# Nanobody recognition of a DUF3788 family protein

The surface covered by the nanobody in this study lies mainly near the N-terminus of its target, a DUF3788 family protein from Lachnospiraceae. There a loop leads into a helix that displays acidic side chains beside aliphatic ones.

Target sequence: MAKSIYLEKAMLSDELTLAVEVSGYKQQWDEIIRYLAETYVDFSQEWKYYGKAWGWTLMLKSKSKTLCYITPAQEYFQVSVIFNDKGRALAAAYDLPETVLQAVEASKSNPKNIPYDFDIRTNTDTDIAKRLIEIRSKT

Starting nanobody sequence: QVQLQESGGGLVQAGGSLRLSCAASGSVSSISAMGWYRQAPGKQREFVAISLGGRLLYAGSVKGRFTISRDNAKNTVYLQMNSLEPEDTAVYYCNVYKAGTHYWGQGTQVTVSA

In silico complex, binder last:
Amino acid sequence: MAKSIYLEKAMLSDELTLAVEVSGYKQQWDEIIRYLAETYVDFSQEWKYYGKAWGWTLMLKSKSKTLCYITPAQEYFQVSVIFNDKGRALAAAYDLPETVLQAVEASKSNPKNIPYDFDIRTNTDTDIAKRLIEIRSKT
Amino acid sequence: QVQLQESGGGLVQAGGSLRLSCAASGSVSSISAMGWYRQAPGKQREFVAISLGGRLLYAGSVKGRFTISRDNAKNTVYLQMNSLEPEDTAVYYCNVYKAGTHYWGQGTQVTVSA
Repeated sequence: MAKSIYLEKAMLSDELTLAVEVSGYKQQWDEIIRYLAETYVDFSQEWKYYGKAWGWTLMLKSKSKTLCYITPAQEYFQVSVIFNDKGRALAAAYDLPETVLQAVEASKSNPKNIPYDFDIRTNTDTDIAKRLIEIRSKT
Repeated sequence: QVQLQESGGGLVQAGGSLRLSCAASGSVSSISAMGWYRQAPGKQREFVAISLGGRLLYAGSVKGRFTISRDNAKNTVYLQMNSLEPEDTAVYYCNVYKAGTHYWGQGTQVTVSA
């Protein structure tokens, strides 16, 4: 599970939004949000607090289905996706880097409802994340 | 409404230092963040430094050279700019973030000569 750099419960959602706005990863963050908003019906986003151990993360949904979580870290962010057996099988049909495919397969050992966490540092990472989210959305 | 009064800009040689101040007045209760942005001619305004919820955040290009500080009793934010380079030449804008809204100062010119 991704650990946020924003651990304090008292932080407000507009303060979290401002923190992303001034980050070095705003472009990649906004591109994922834009892609999801344009691609999925009834798209919504909500900041969620998971206690002092894990902190604040942005939950992204289509209707009632959670597509992913986006979690700010130091100088990058993580996209977190929950895969089931159908999703892991579908991922093998995608043209994804071998290291990503291995990590998606290894996620079957995660406790139930614990996502696979993927680091976003570059625009190429953003493209991979869109593929992971698409797999989640179909399964 | 928040009113912002900036000071401290000017002309300085490369390697020099300047200190900017910005005092906020008006509806100053519950200010979430105070900070600095800058805009060079022909470029978009860019983030420099912000004091947000007790955290100090810096653009990568100024980290280690610039220091932001905040006096909450005076509702004043300061930017200490050391080791100035010609690339730091810009209009520097004070910014207050309150209740989801950005408030901007008029800007103060900083010019760094080679």

Residues are numbered sequentially along each chain, not by an antibody scheme. All structures, and all verdicts on whether a change helps or harms binding, come from computation rather than measurement.

At the start, the nanobody's CDR2 lays L52 across target E15, L18 and A19, with I50 against L18 and R55 against the loop residue Y6. In CDR3, Y97 rests on target D14 and L18 and hydrogen-bonds to the backbone of D14, while the G100 backbone bonds to D14 and H102 to E21. S32 of CDR1 touches target E15, and F47 of the framework meets V22. Each variant is built on and compared with the reference, the best design up to that point.

## L52->G

L52->G in CDR2 greatly reduces predicted binding. The leucine covers target E15, L18 and A19, whereas the glycine variant cannot be placed on the target with confidence. Removing the side chain probably leaves this largely nonpolar patch uncovered, and may also loosen the CDR2 backbone.

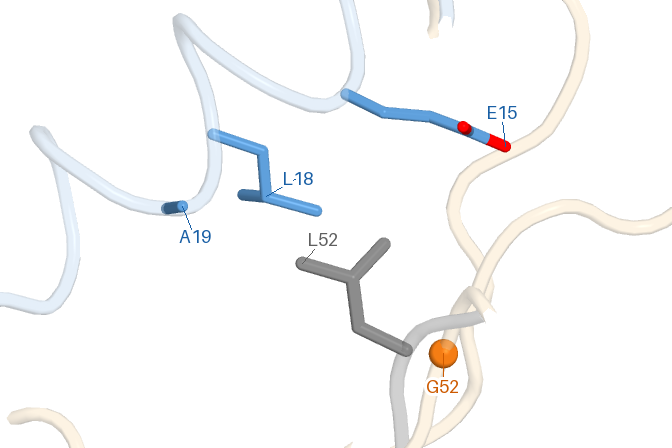
L52->G is laid onto the earlier design's pose beside target E15, L18 and A19, with the old side chain gray, the new one orange and target residues blue. Here and below, any dashes link polar atoms that lie close in one sampled model; the text follows the consensus of the predictions, so the two can differ.

## L52->Y

With L52->Y, the variant underperforms by a wide margin in silico. No reliable binding mode emerges to replace the leucine's fit against target E15, L18 and A19. A long, rigid ring may be too large for this spot, so filling space is apparently not enough. The reference keeps its leucine.

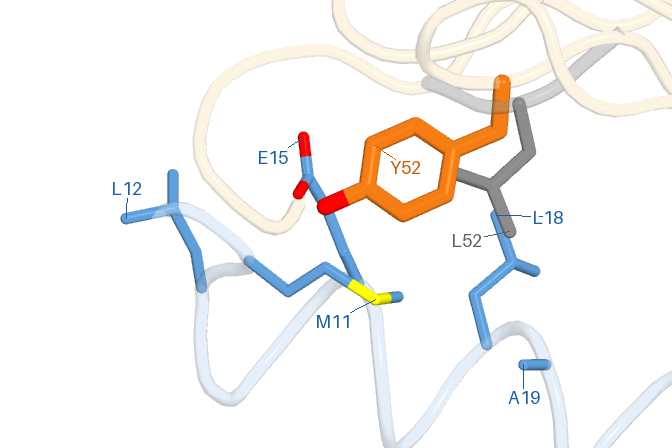
L52->Y is superimposed on the earlier design's pose, with target M11, L12, E15, L18 and A19.

## L52->I

L52->I is predicted to strengthen binding. Isoleucine touches the same target residues as leucine, E15, L18 and A19, but its neighbors gain contacts: nanobody S32 hydrogen-bonds to E15, Y97 hydrogen-bonds to D14, and R55 settles against I5. Isoleucine branches closer to the backbone than leucine, and this shape may seat the loops better on the helix. The variant becomes the reference.

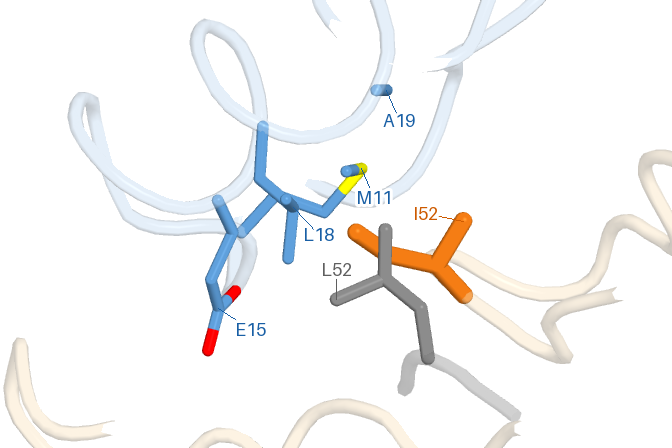
L52->I is shown with target M11, E15, L18 and A19.

## G53->L

G53->L, at the next CDR2 position, leaves predicted binding about unchanged. Glycine only grazes target Y6 and M11, while leucine lies against these as well as E15 and L16. Meanwhile, nanobody R55 loses its packing on Y6, and Y97 its packing on E15. The gains and losses may cancel, and the reference retains glycine.

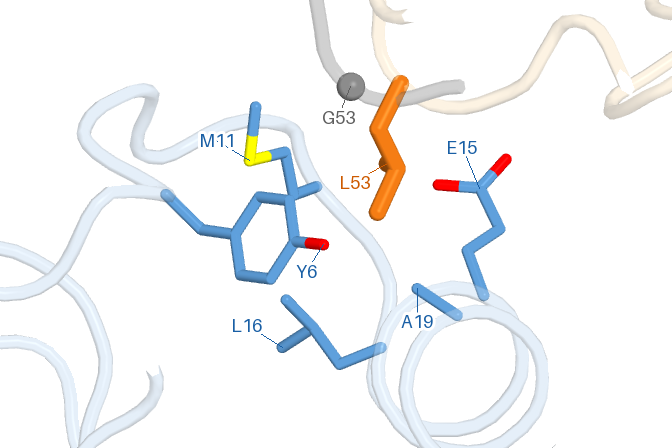
G53->L appears among target Y6, M11, E15, L16 and A19.

## S32->E and Y97->H

Together, S32->E in CDR1 and Y97->H in CDR3 have a strongly negative predicted effect. In the reference, S32 touches and hydrogen-bonds to target E15, while Y97 bonds to D14 and covers D14, E15 and L18. The variant has no dependable pose. Glutamate could be repelled by the acidic target residues, and histidine offers a smaller, more polar ring, but the two effects cannot be separated. Neither change is kept.

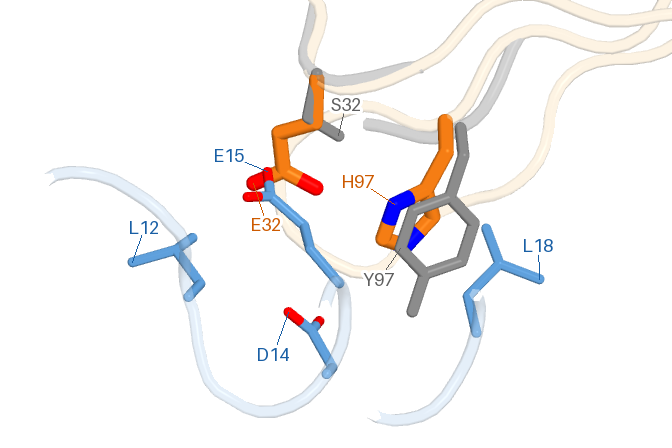
S32->E and Y97->H are laid onto the earlier design's pose near target L12, D14, E15 and L18.

## Y97->R

Y97->R sharply lowers predicted binding. A positive charge might seem a natural partner for target D14 and E15, yet the model finds no convincing complex once the tyrosine is gone. The ring presumably supplies a flat surface over these residues and L18 that a flexible, charged side chain cannot match. Tyrosine stays.

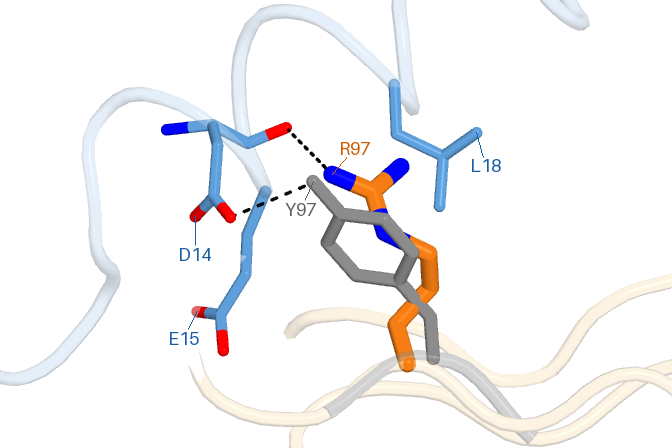
Y97->R is viewed with target D14, E15 and L18.

## R55->K and G100->Y

The variant combining R55->K in CDR2 with G100->Y in CDR3 underperforms in silico. Lysine preserves arginine's hydrogen bond to the backbone of target I5 and its contact with Y6, but no longer packs against I5. Tyrosine rests on target D14 and bonds to its backbone, where glycine made only slight contact.

The neighbors also rearrange. Nanobody S32 switches its hydrogen bond from E15 to D14, and the A99 backbone bonds to D14, while Y97 loses its bond to D14 and its packing on E15. Poorer engagement of E15 may be the cost, though neither change can be blamed individually. The reference stands.

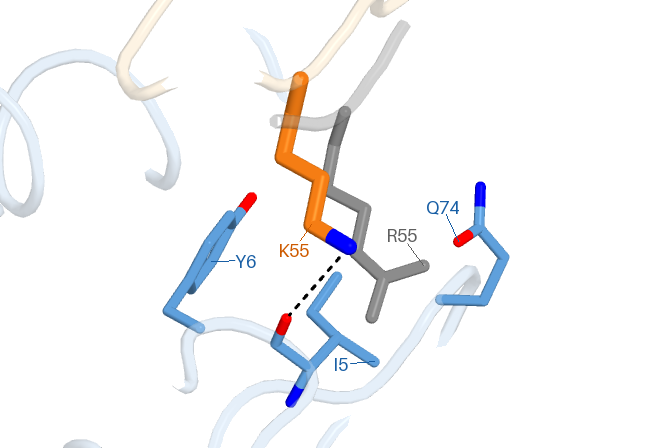
R55->K is shown beside target I5, Y6 and Q74.

## A33->L

A33->L in CDR1 is predicted to weaken binding severely. The alanine has no consistent contact with the target, so no lost contact explains why the leucine variant lacks a trustworthy pose. The larger side chain may crowd the nanobody residues that do face the helix. Alanine is retained.

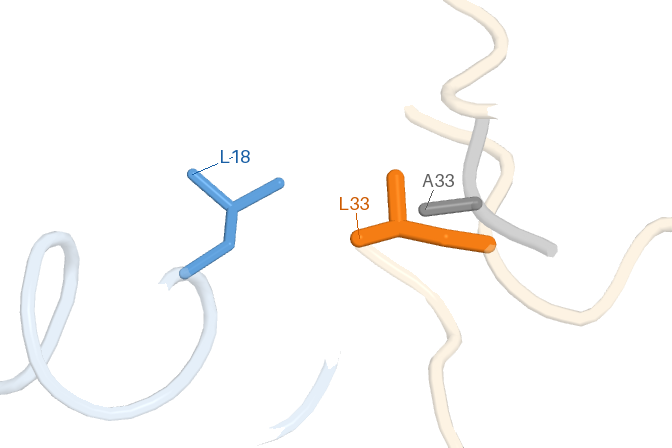
A33->L is drawn with target L18.

## G53->P

For G53->P, the predicted effect is large and negative. Glycine merely brushes target Y6 and M11, yet with proline the binding mode becomes uncertain. Since leucine is tolerated here, the likely problem lies in the backbone: proline restricts its angles and removes an amide hydrogen, which could distort CDR2 next to I52. The change is dropped.

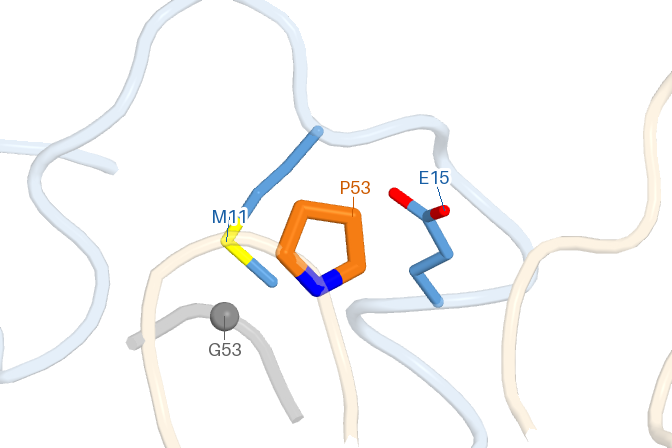
G53->P is shown near target M11 and E15.

## Y97->F

The Y97->F variant outperforms the reference in silico. Phenylalanine still covers target D14, E15 and L18, although the hydrogen bond to D14 disappears and nanobody S32 no longer packs against E15. The ring thus seems to matter more than the hydroxyl. A polar group must shed water to enter an interface, and its hydrogen bond may not repay that cost. F97 joins I52 in the new reference.

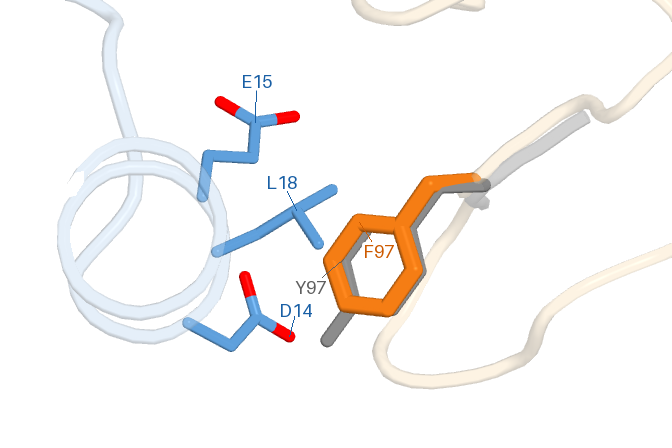
Y97->F is shown against target D14, E15 and L18.

## F97->L

Predicted binding is much reduced by F97->L. Leucine keeps contact with target E15 and L18 but loses D14, and the return of packing between nanobody S32 and E15 does not compensate. Along with the arginine result, this suggests that the position needs a broad aromatic face reaching from L18 to D14, beyond simple hydrophobicity. Phenylalanine remains.

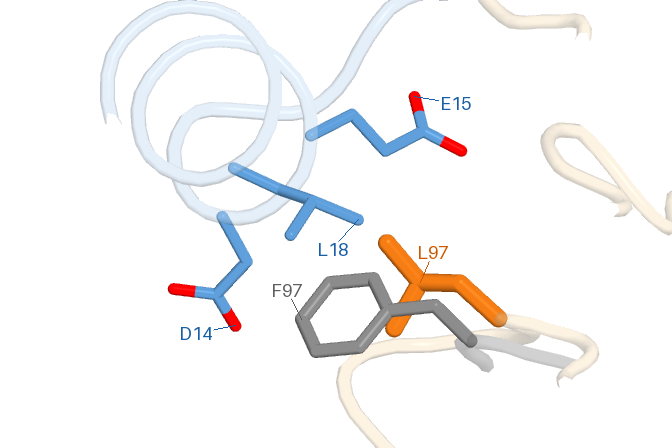
F97->L is pictured with target D14, E15 and L18.

## L57->F

L57->F in CDR2 has a negative predicted effect. Leucine rests on target A19, and phenylalanine extends that contact to Y6. Elsewhere, however, nanobody S32 loses its hydrogen bond to E15, F97 its packing on E15, and R55 its packing on I5. The bulkier ring may nudge the nanobody out of its preferred position, so leucine is kept.

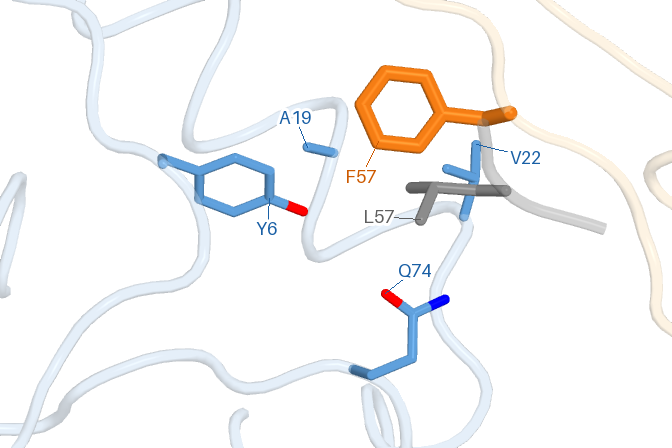
L57->F appears with target Y6, A19, V22 and Q74.

## I50->S and R55->Y

Making I50->S and R55->Y together in CDR2 improves predicted binding. Serine gives up isoleucine's contact with target L18 and makes no lasting one of its own. At position 55, arginine lay against target I5 and Y6 and bonded to the backbone of I5. Tyrosine instead lies against Y6, E8 and M11 and bonds to the backbone of L7.

Nanobody S32 regains its packing on E15, while I52 loses contact with A19, F97 loses contact with E15, and the G100 backbone loses a hydrogen bond to D14. The ring's broader fit along the target loop is a plausible source of the gain, but neither change is tested alone. Both enter the reference.

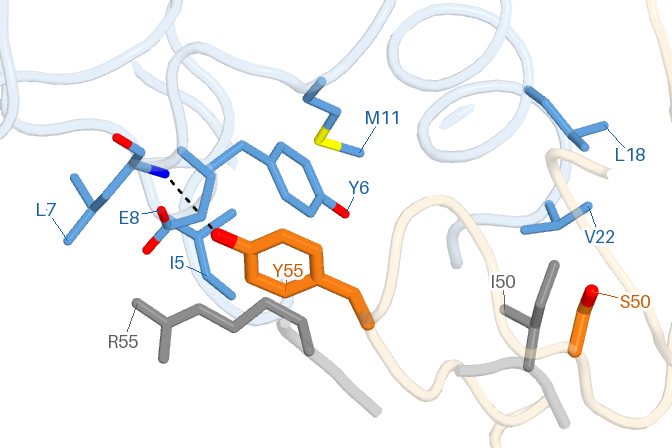
I50->S and R55->Y are shown with target I5, Y6, L7, E8, M11, L18 and V22.

## L57->M

L57->M is predicted to weaken binding. Methionine retains leucine's contact with target A19 and also reaches V22, so the contacts do not explain the decline. Methionine is more flexible and phenylalanine bulkier, and both results fit a preference for a compact, branched side chain. The reference keeps L57.

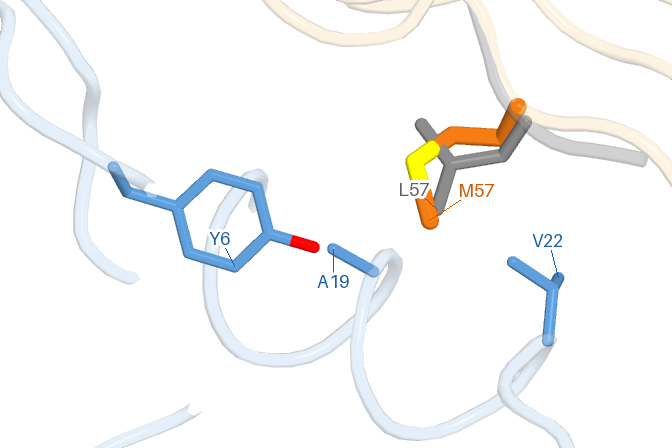
L57->M is viewed alongside target Y6, A19 and V22.

## I52->M

With I52->M, the variant falls far short of the reference in silico. Methionine touches target A19 in addition to isoleucine's partners, E15 and L18. New hydrogen bonds link the nanobody's G100 backbone to D14 and H102 to E21, but the bond from S32 to E15 is lost. Considering glycine and tyrosine too, position 52 appears to need a branched aliphatic shape of the right size, for which extra contacts are no substitute. Isoleucine stays.

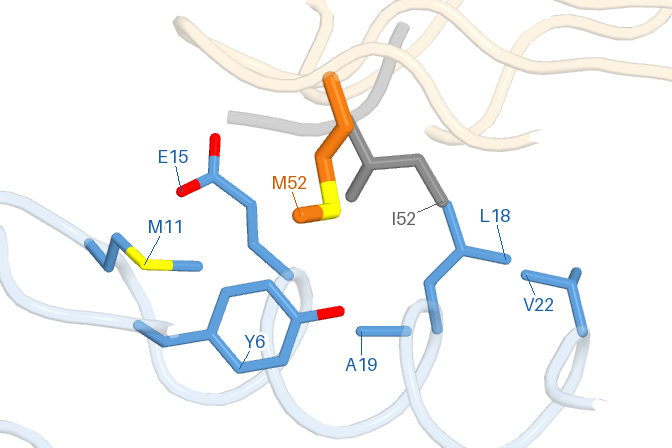
I52->M is shown among target Y6, M11, E15, L18, A19 and V22.

## What this target wants from a binder

The best design carries I50->S, L52->I, R55->Y and Y97->F. Its interface is modelled with confidence, and its predicted binding is far better than that of the starting nanobody.

Final nanobody sequence: QVQLQESGGGLVQAGGSLRLSCAASGSVSSISAMGWYRQAPGKQREFVASSIGGYLLYAGSVKGRFTISRDNAKNTVYLQMNSLEPEDTAVYYCNVFKAGTHYWGQGTQVTVSA

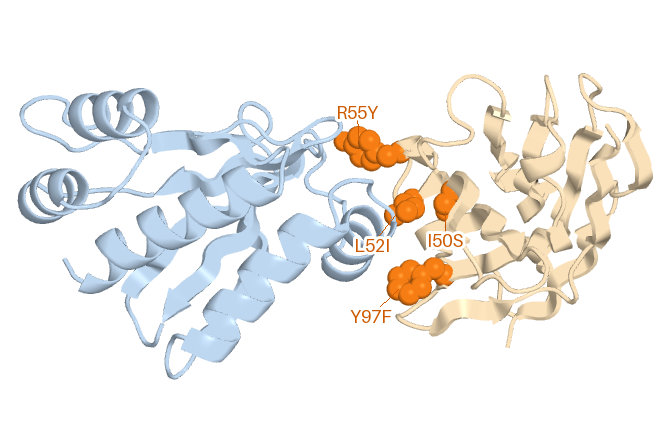
The whole final complex shows the target in pale blue and the nanobody in pale orange, with side chains that differ from the start as orange spheres.

The predictions favor close shape matching on the target helix. Nanobody position 52 needs a branched aliphatic side chain over target E15 and L18, preferably isoleucine. Position 97 needs an aromatic ring across D14 and L18, preferably phenylalanine, and position 57 does best with leucine against A19. Tyrosine at 55, tested only alongside serine at 50, suits the target loop from Y6 to M11. Around these, nanobody S32 hydrogen-bonds to target E15, F47 rests on V22, and framework K63 forms a salt bridge with E75, although none of these is varied on its own.

The predictions disfavor glycine, tyrosine or methionine at 52, arginine or leucine at 97, phenylalanine or methionine at 57, leucine at 33 and proline at 53. The pairs S32->E with Y97->H and R55->K with G100->Y are also best avoided. On this surface, added contacts or an opposite charge do not by themselves improve predicted binding, and the fit of each side chain appears to count for more.